Engineer: The target is a Fis family transcriptional regulator from Burkholderiaceae, possibly a single domain of it, and the binder is a nanobody.

Target sequence: MKALYPETLDQLADRWTVLMNQLNRHEGRYHGQSYVDVAELVQQTEHIIKPDPFEQEVLQTVCRLTADGNLKMALFRLHEVIEARLERRGA

Starting nanobody: EVQLVESGGGLVQPGGSLTLSCAASGFTISSFYMAWYRQAPGKKRELVAFITPDGNDDYMDSVKGRFTISRDNAKNSVYLQMNSLRAEDTAVYYCAAKSFKIRKSSWGQGTLVTVSS

Structure prediction before any mutation:
């Protein structure tokens, strides 16, 4: 198995997909590990992209959604940041 | 040509209902996350709801229980059923198709919903 510490945008995207699929299969209240996993992905995203001021504002919203228990909405908003960086790299 | 075309917006009284439609052309939506966003005057665009390729959905807190997103892959369309509408739901609503894996994102032009007496 590969390490769970993404070092590239592509590895971030792969980790995002795994986590979103896990949340989509979950019923009822999320487990504490799910909160930890989302928070770690946010931290890993910050580390890799070194966010600009606009991206920082989006990530603050993601953190708020995470704290409120809106984990899927948090991940969907995080996807917008990752997608924009992947798109910019390919341009 | 890839297009998303929103329709169904209009003027409605508080407590009323509307169904928004989003028709996709130039690609098939079956493998895409589909989402509705909205933007009220003077505010930032906000995510309202999304639905996965497998049909799992989620909503912003202020619309949970009132709005329902659905997809019809055979008609290549996505819908937003809006019930118990409130003045604060007044906004231009946008449909989006997103695929993280193939790095594709498409947006529609928007459809205006006005909730006013």
């Amino acid at each position: 198995m590969k390490a769970l510490y993404p070092e590239t945008l592509d590895q971030l995207a792969d980790r995002w997909t795994v986590l979103m699929n896990q949340l989509n299969r979950h019923e009822g209240r999320y487990h504490g590990q799910s909160y930890v996993d989302v928070a770690e992905l946010v931290q890993q995203t910050e580390h890799i992209i070194k966010p600009d001021p606009f991206e920082q504002e989006v990530l603050q919203t993601v953190c708020r959604l995470t704290a409120d228990g809106n984990l899927k909405m948090a991940l969907f908003r995080l996807h917008e940041v990752i997608e924009a960086r992947l798109e910019r790299r390919g341009a | 040509e890839v297009q998303l075309v929103e329709s169904g917006g209009g003027l409605v009284q508080p407590g009323g209902s509307l169904t928004l439609s989003c028709a996709a052309s130039g690609f098939t939506i079956s493998s895409f996350y589909m989402a509705w966003y909205r933007q009220a005057p003077g505010k930032k665009r906000e995510l309202v709801a999304f639905i996965t390729p497998d049909g799992n959905d989620d909503y912003m807190d202020s619309v949970k229980g009132r709005f329902t997103i659905s997809r019809d892959n055979a008609k290549n369309s996505v819908y937003l059923q809006m019930n118990s509408l409130r003045a604060e739901d007044t906004a231009v609503y946008y449909c989006a198709a997103k695929s993280f894996k193939i790095r594709k994102s498409s947006w529609g032009q928007g459809t205006l919903v006005t909730v006013s007496s």

What site does the nanobody cover?

Analyst: A mostly helical surface, where the target's hydrophobic Trp16, Met20, Met73 and Phe76 lie alongside polar Asn24 and Asn70 and charged Lys72, Glu80 and Glu83. All three CDR loops and part of the framework meet it. Numbering is sequential along each chain and follows no antibody scheme. Every structure and outcome here is computed, with no experimental confirmation.

Engineer: The binder's Phe100, in CDR3, rests against target Ala13, Trp16, His79 and Ile82. What does p.Phe100Leu do?

Analyst: Predicted affinity decreases sharply, and the design has no reliable pose. Leucine is still hydrophobic, so this patch may need the broad, flat shape of a ring.

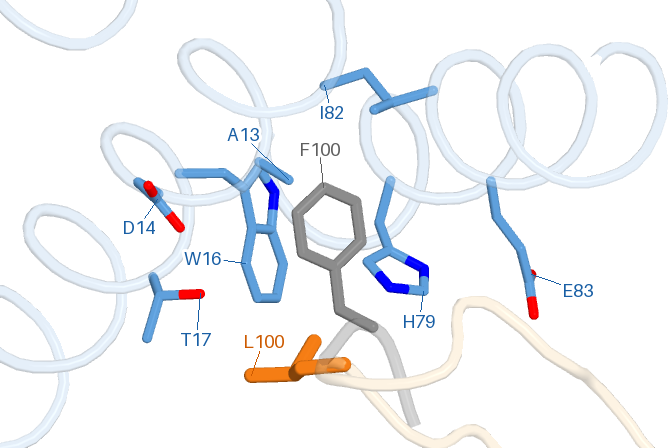
p.Phe100Leu is laid onto the starting pose, with the old side chain gray, the new one orange, and target residues including Trp16, His79 and Ile82 blue. Here and below, any dashes link polar atoms that lie close in one sampled model; the text follows the consensus of the predictions, so the two can differ.

Engineer: And replacing the same ring through p.Phe100Ser?

Analyst: Predicted affinity decreases, again with an uncertain pose. Losing the ring is the likely cause, though the contacts don't explain why serine costs less than leucine.

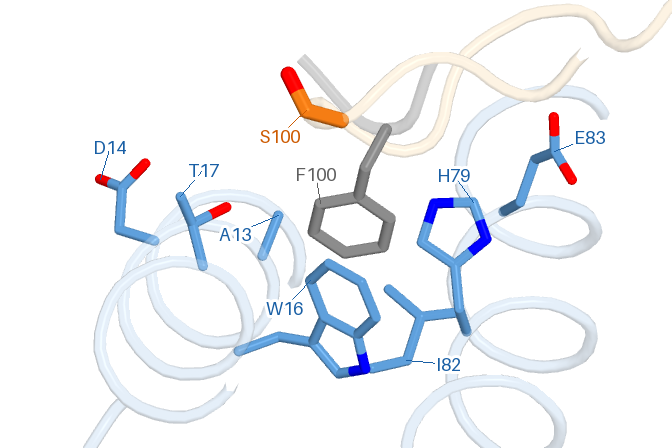
p.Phe100Ser is laid onto the starting pose beside target Ala13, Trp16, His79 and Ile82.

Engineer: In CDR2, Asn56 lies against target Asn24, and Tyr59 grazes target Met73. How does p.Asn56Asp/p.Tyr59Ser fare?

Analyst: There is a large decrease in predicted affinity, and no dependable pose to inspect. The added negative charge, the lost ring or both could be responsible. The starting design remains the current lead.

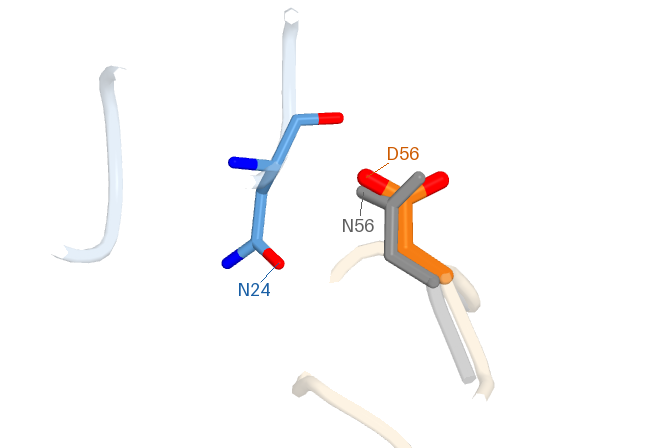
p.Asn56Asp is overlaid on the starting pose near target Asn24.

Engineer: What about p.Tyr59Phe alone, at that light contact with Met73?

Analyst: Predicted affinity increases, making this design the current lead. Phe59 also only brushes Met73, so the contacts don't account for the gain. Perhaps the tyrosine hydroxyl is poorly accommodated there.

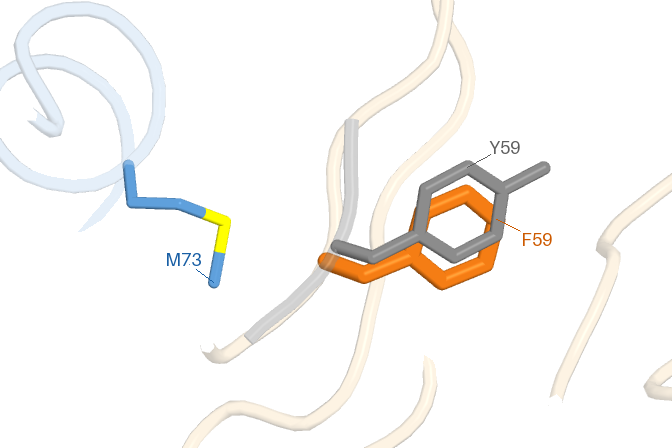
p.Tyr59Phe is shown beside target Met73.

Engineer: Its neighbour Asp58 sits against target Lys72 and Met73. What happens with p.Asp58Tyr?

Analyst: Predicted affinity decreases steeply, and the binder can't be placed with confidence. An acid plausibly suits the positive lysine, whereas tyrosine removes the charge and adds bulk.

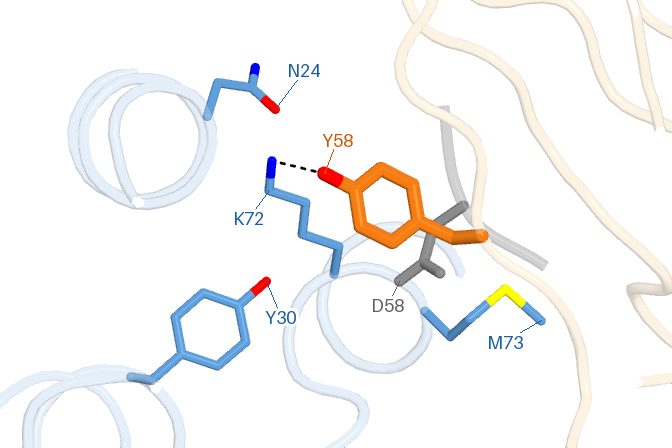
p.Asp58Tyr appears with target Asn24, Tyr30, Lys72 and Met73.

Engineer: Arg103 in CDR3 forms a salt bridge with target Asp10 in the starting design, and leans on target Leu86 in the current lead. What about p.Arg103Tyr?

Analyst: That decreases predicted affinity. Tyr103 still meets Leu86, so the cost may come from losing a positive charge near acidic target residues. Arginine stays.

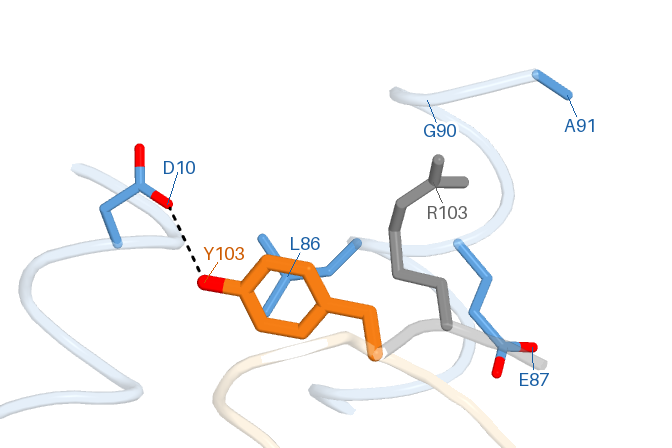
p.Arg103Tyr is shown with target Asp10, Leu86 and Glu87.

Engineer: Back to the binder's Asn56, against target Asn24. What does p.Asn56Gly give?

Analyst: An increase in predicted affinity, so Gly56 joins Phe59 in the current lead. Glycine hardly reaches Asn24, but the binder's Asp57 gains a backbone hydrogen bond to target Lys72. Glycine permits backbone angles that other residues disfavor, which may let the loop settle against the target.

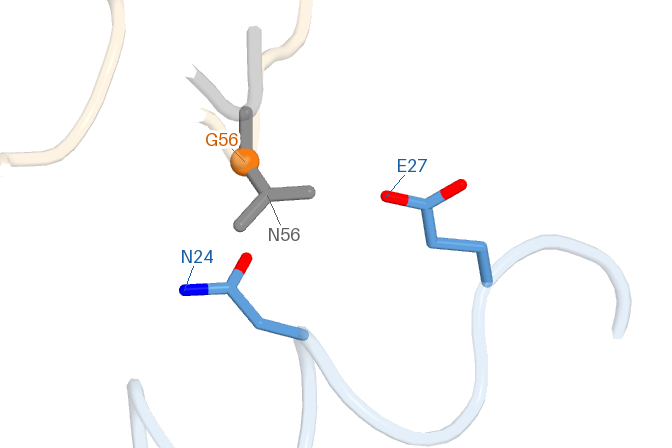
p.Asn56Gly is shown near target Asn24 and Glu27.

Engineer: Tyr33 in CDR1 now contacts target Trp16 and Phe76, while Phe59 skims Met73. How does p.Tyr33His/p.Phe59Arg compare?

Analyst: Predicted affinity increases, and both mutations enter the current lead. His33 keeps those aromatic partners and adds target His79, while Arg59 stays at the edge of Met73. The smaller ring may fit more neatly, but neither mutation can be credited separately.

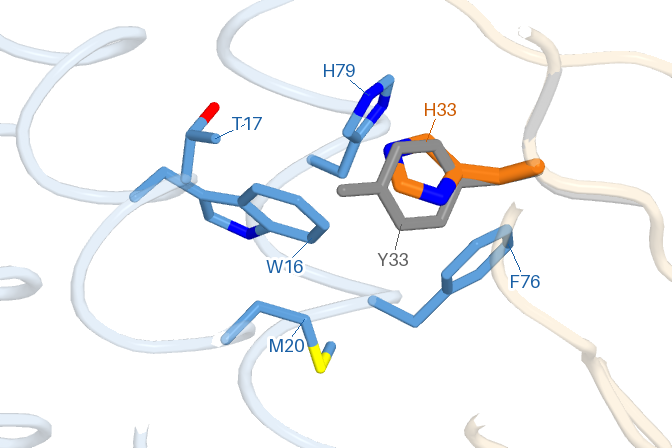
p.Tyr33His is shown among target Trp16, Met20, Phe76 and His79.

Engineer: The binder's Phe100 now reaches target Glu83 and Leu86 as well as Ala13, Trp16, His79 and Ile82. What about p.Phe100Arg?

Analyst: Predicted affinity decreases greatly. Arg100 trades all that packing for a backbone hydrogen bond to target Thr17. The binder's His33 loses Trp16 and His79, and its Phe50 loses Met20. New contacts elsewhere, including binder Lys44 with target Phe54, suggest that the pose shifts, probably because the largely hydrophobic patch accommodates a charge poorly.

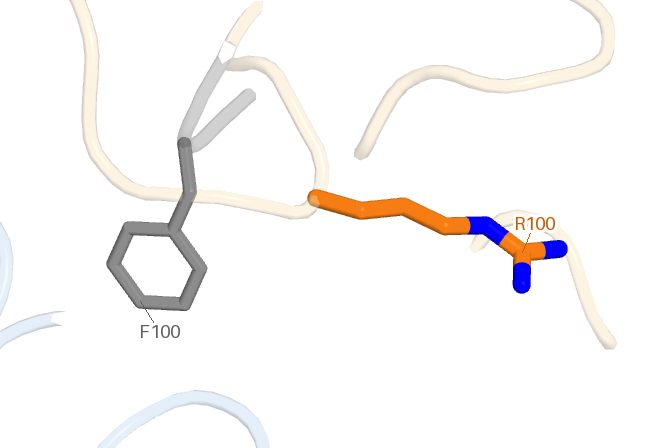
p.Phe100Arg is shown with the old binder laid onto the new pose and no target residue close enough to draw.

Engineer: His33 nestles among target Trp16, Phe76 and His79. What follows from p.His33Leu?

Analyst: A large decrease in predicted affinity. Leu33 touches the same residues, but the framework's Asp61 and Lys64 lose their hydrogen bonds to target Asn70, and its Tyr37 packs against target Phe76 instead of Glu80. A branched side chain may seat the binder differently from a flat histidine or tyrosine ring.

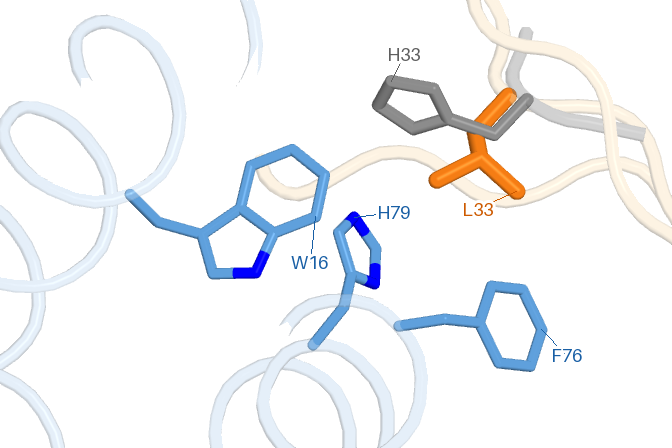
p.His33Leu appears with target Trp16, Phe76 and His79.

Engineer: Phe50 in CDR2 spans target Met20, Lys72, Met73 and Phe76. How does p.Phe50Leu do?

Analyst: Predicted affinity decreases markedly. Leu50 keeps all but Met20, which the binder's Thr52 also loses. His33 parts from target His79, Asp58 parts from target Lys72, and Asp61 comes near the like-charged target Asp68. The full ring probably fills a space that keeps the surrounding contacts aligned.

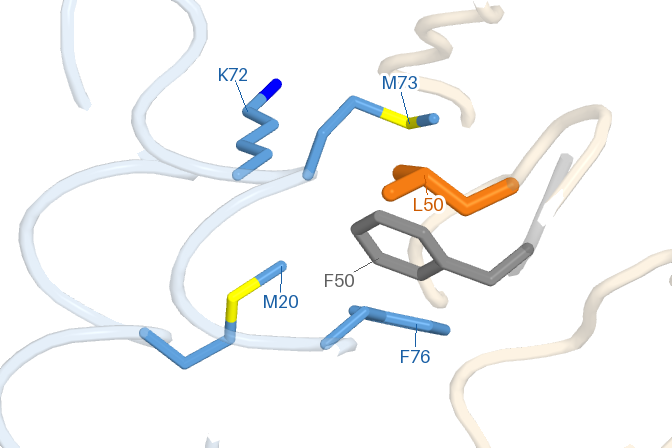
p.Phe50Leu is shown against target Met20, Lys72, Met73 and Phe76.

Engineer: Arg59 makes only glancing contact with target Met73. What about p.Arg59Lys?

Analyst: Predicted affinity is essentially unchanged, and the current lead keeps arginine. Lysine makes the same marginal contact, so these long, positive side chains seem interchangeable here.

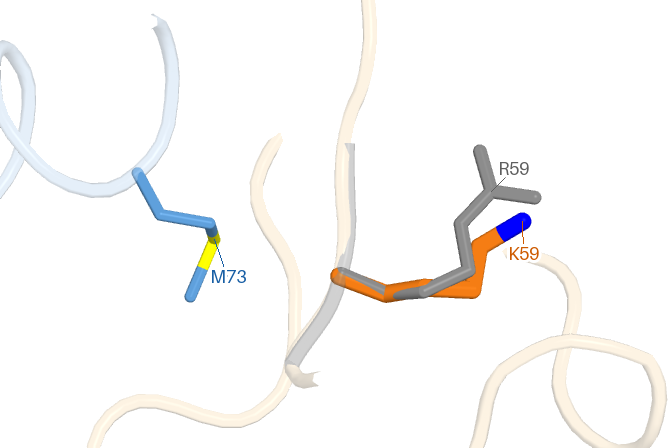
p.Arg59Lys is shown next to target Met73.

Engineer: Asp57 has its backbone hydrogen bond to target Lys72. Lys98 in CDR3 lies along target Phe76 and Glu83, forming a salt bridge with the latter. What does p.Asp57Leu/p.Lys98Tyr do?

Analyst: The pair strongly decreases predicted affinity. Leu57 loses the hydrogen bond and just skirts target Asn24 and Lys72. Tyr98 contacts Phe76, His79 and Glu83 but cannot form the salt bridge, although the binder's Lys104 gains a backbone hydrogen bond to Glu83. Either lost polar interaction could matter.

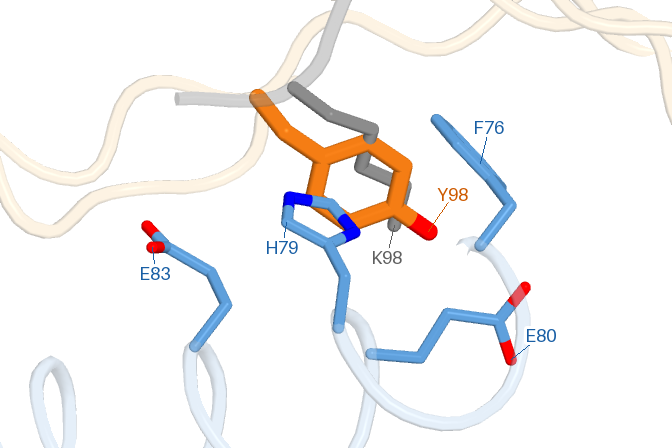
p.Lys98Tyr appears with target Phe76, His79, Glu80 and Glu83.

Engineer: His33 contacts target Trp16, Phe76 and His79, while Ser99 in CDR3 lightly touches target His79 and Glu83. And p.His33Ala/p.Ser99Lys?

Analyst: Predicted affinity decreases by a wide margin. Ala33 scarcely reaches Phe76, and Lys99 finds no consistent partner. The binder's Leu47 loses target Arg77, though its Asp54 gains a hydrogen bond to target Asn24. Removing the ring plausibly leaves a gap, but the lysine may contribute too.

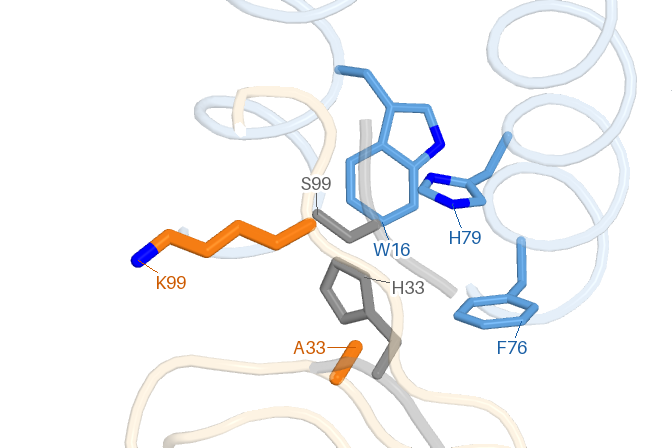
p.His33Ala/p.Ser99Lys is shown with target Trp16, Phe76 and His79.

Engineer: With Asp58 against target Lys72 and Met73, and Phe100 in the patch around target Trp16 and Ile82, what does p.Asp58Tyr/p.Phe100Leu give?

Analyst: Predicted affinity decreases heavily, with no trustworthy pose. Each mutation is costly alone in an earlier design, and nothing suggests that they compensate for each other.

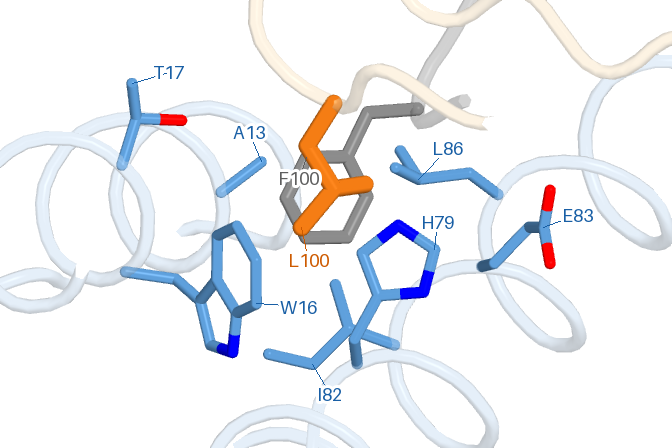
p.Phe100Leu is shown among target Ala13, Trp16, His79, Ile82 and Leu86.

Engineer: Gly56 is just within reach of target Asn24, and Asp58 meets Lys72 and Met73. How about p.Gly56Pro/p.Asp58Glu?

Analyst: The decrease in predicted affinity is large. Pro56 still grazes Asn24, and Glu58 forms a salt bridge with Lys72 but leaves Met73. The framework's hydrogen bonds to target Asn70 disappear. Proline's rigidity or glutamate's extra length may displace this stretch of the binder, so a new salt bridge is no guarantee of improvement.

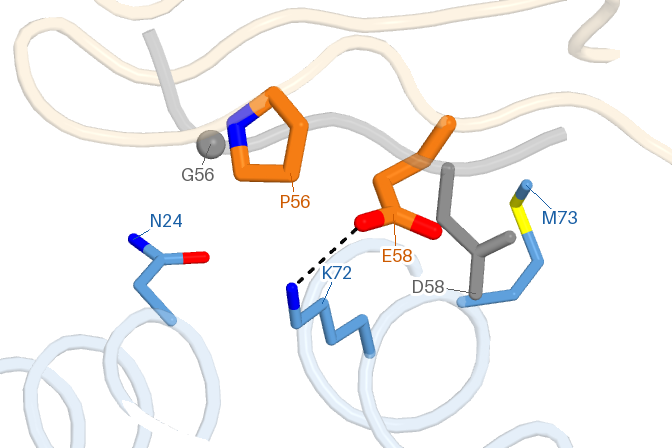
p.Gly56Pro/p.Asp58Glu appears beside target Asn24, Lys72 and Met73.

Engineer: Which design is best overall?

Analyst: The one carrying p.Tyr33His/p.Asn56Gly/p.Tyr59Arg relative to the start. Its predicted affinity is far higher, and its interface is modelled with confidence.

Its sequence: EVQLVESGGGLVQPGGSLTLSCAASGFTISSFHMAWYRQAPGKKRELVAFITPDGGDDRMDSVKGRFTISRDNAKNSVYLQMNSLRAEDTAVYYCAAKSFKIRKSSWGQGTLVTVSS

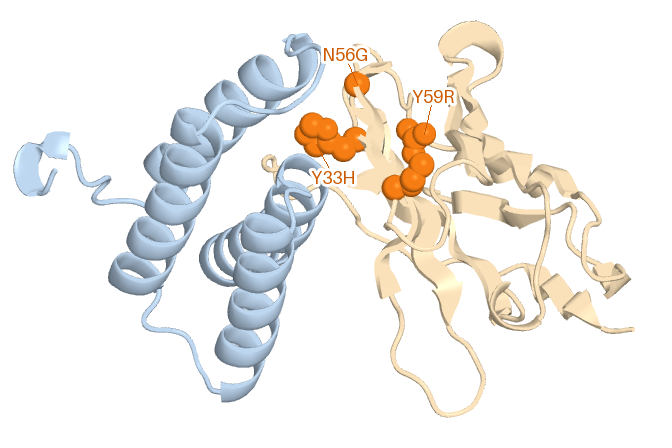
The whole final complex shows the target pale blue and the binder pale orange, with side chains that differ from the start as orange spheres.

Engineer: So what does this target want from a binder?

Analyst: The predictions favor flat rings over its hydrophobic surface: the binder's Phe100 against Trp16, His79 and Ile82, Phe50 across Met20, Met73 and Phe76, and His33 among Trp16, Phe76 and His79. Leucine is a poor substitute at each.

Around that core, they favor complementary charges, with the binder's short acidic Asp58 near target Lys72, Lys98 paired with target Glu83, and arginine kept at 103. The evidence for Lys98 comes only from its contacts and a paired mutation. Glycine suits binder position 56, while peripheral position 59 prefers phenylalanine to tyrosine and takes arginine or lysine about equally.

The modelled framework contributes too, though its positions are untested: Leu47 covers target Met73, Phe76 and Arg77, Tyr37 hydrogen bonds to target Glu80, and Asp61 and Lys64 hold target Asn70. The predictions argue against removing the core rings, putting arginine at 100 or tyrosine at 58, and gaining a local contact at the expense of those framework bonds.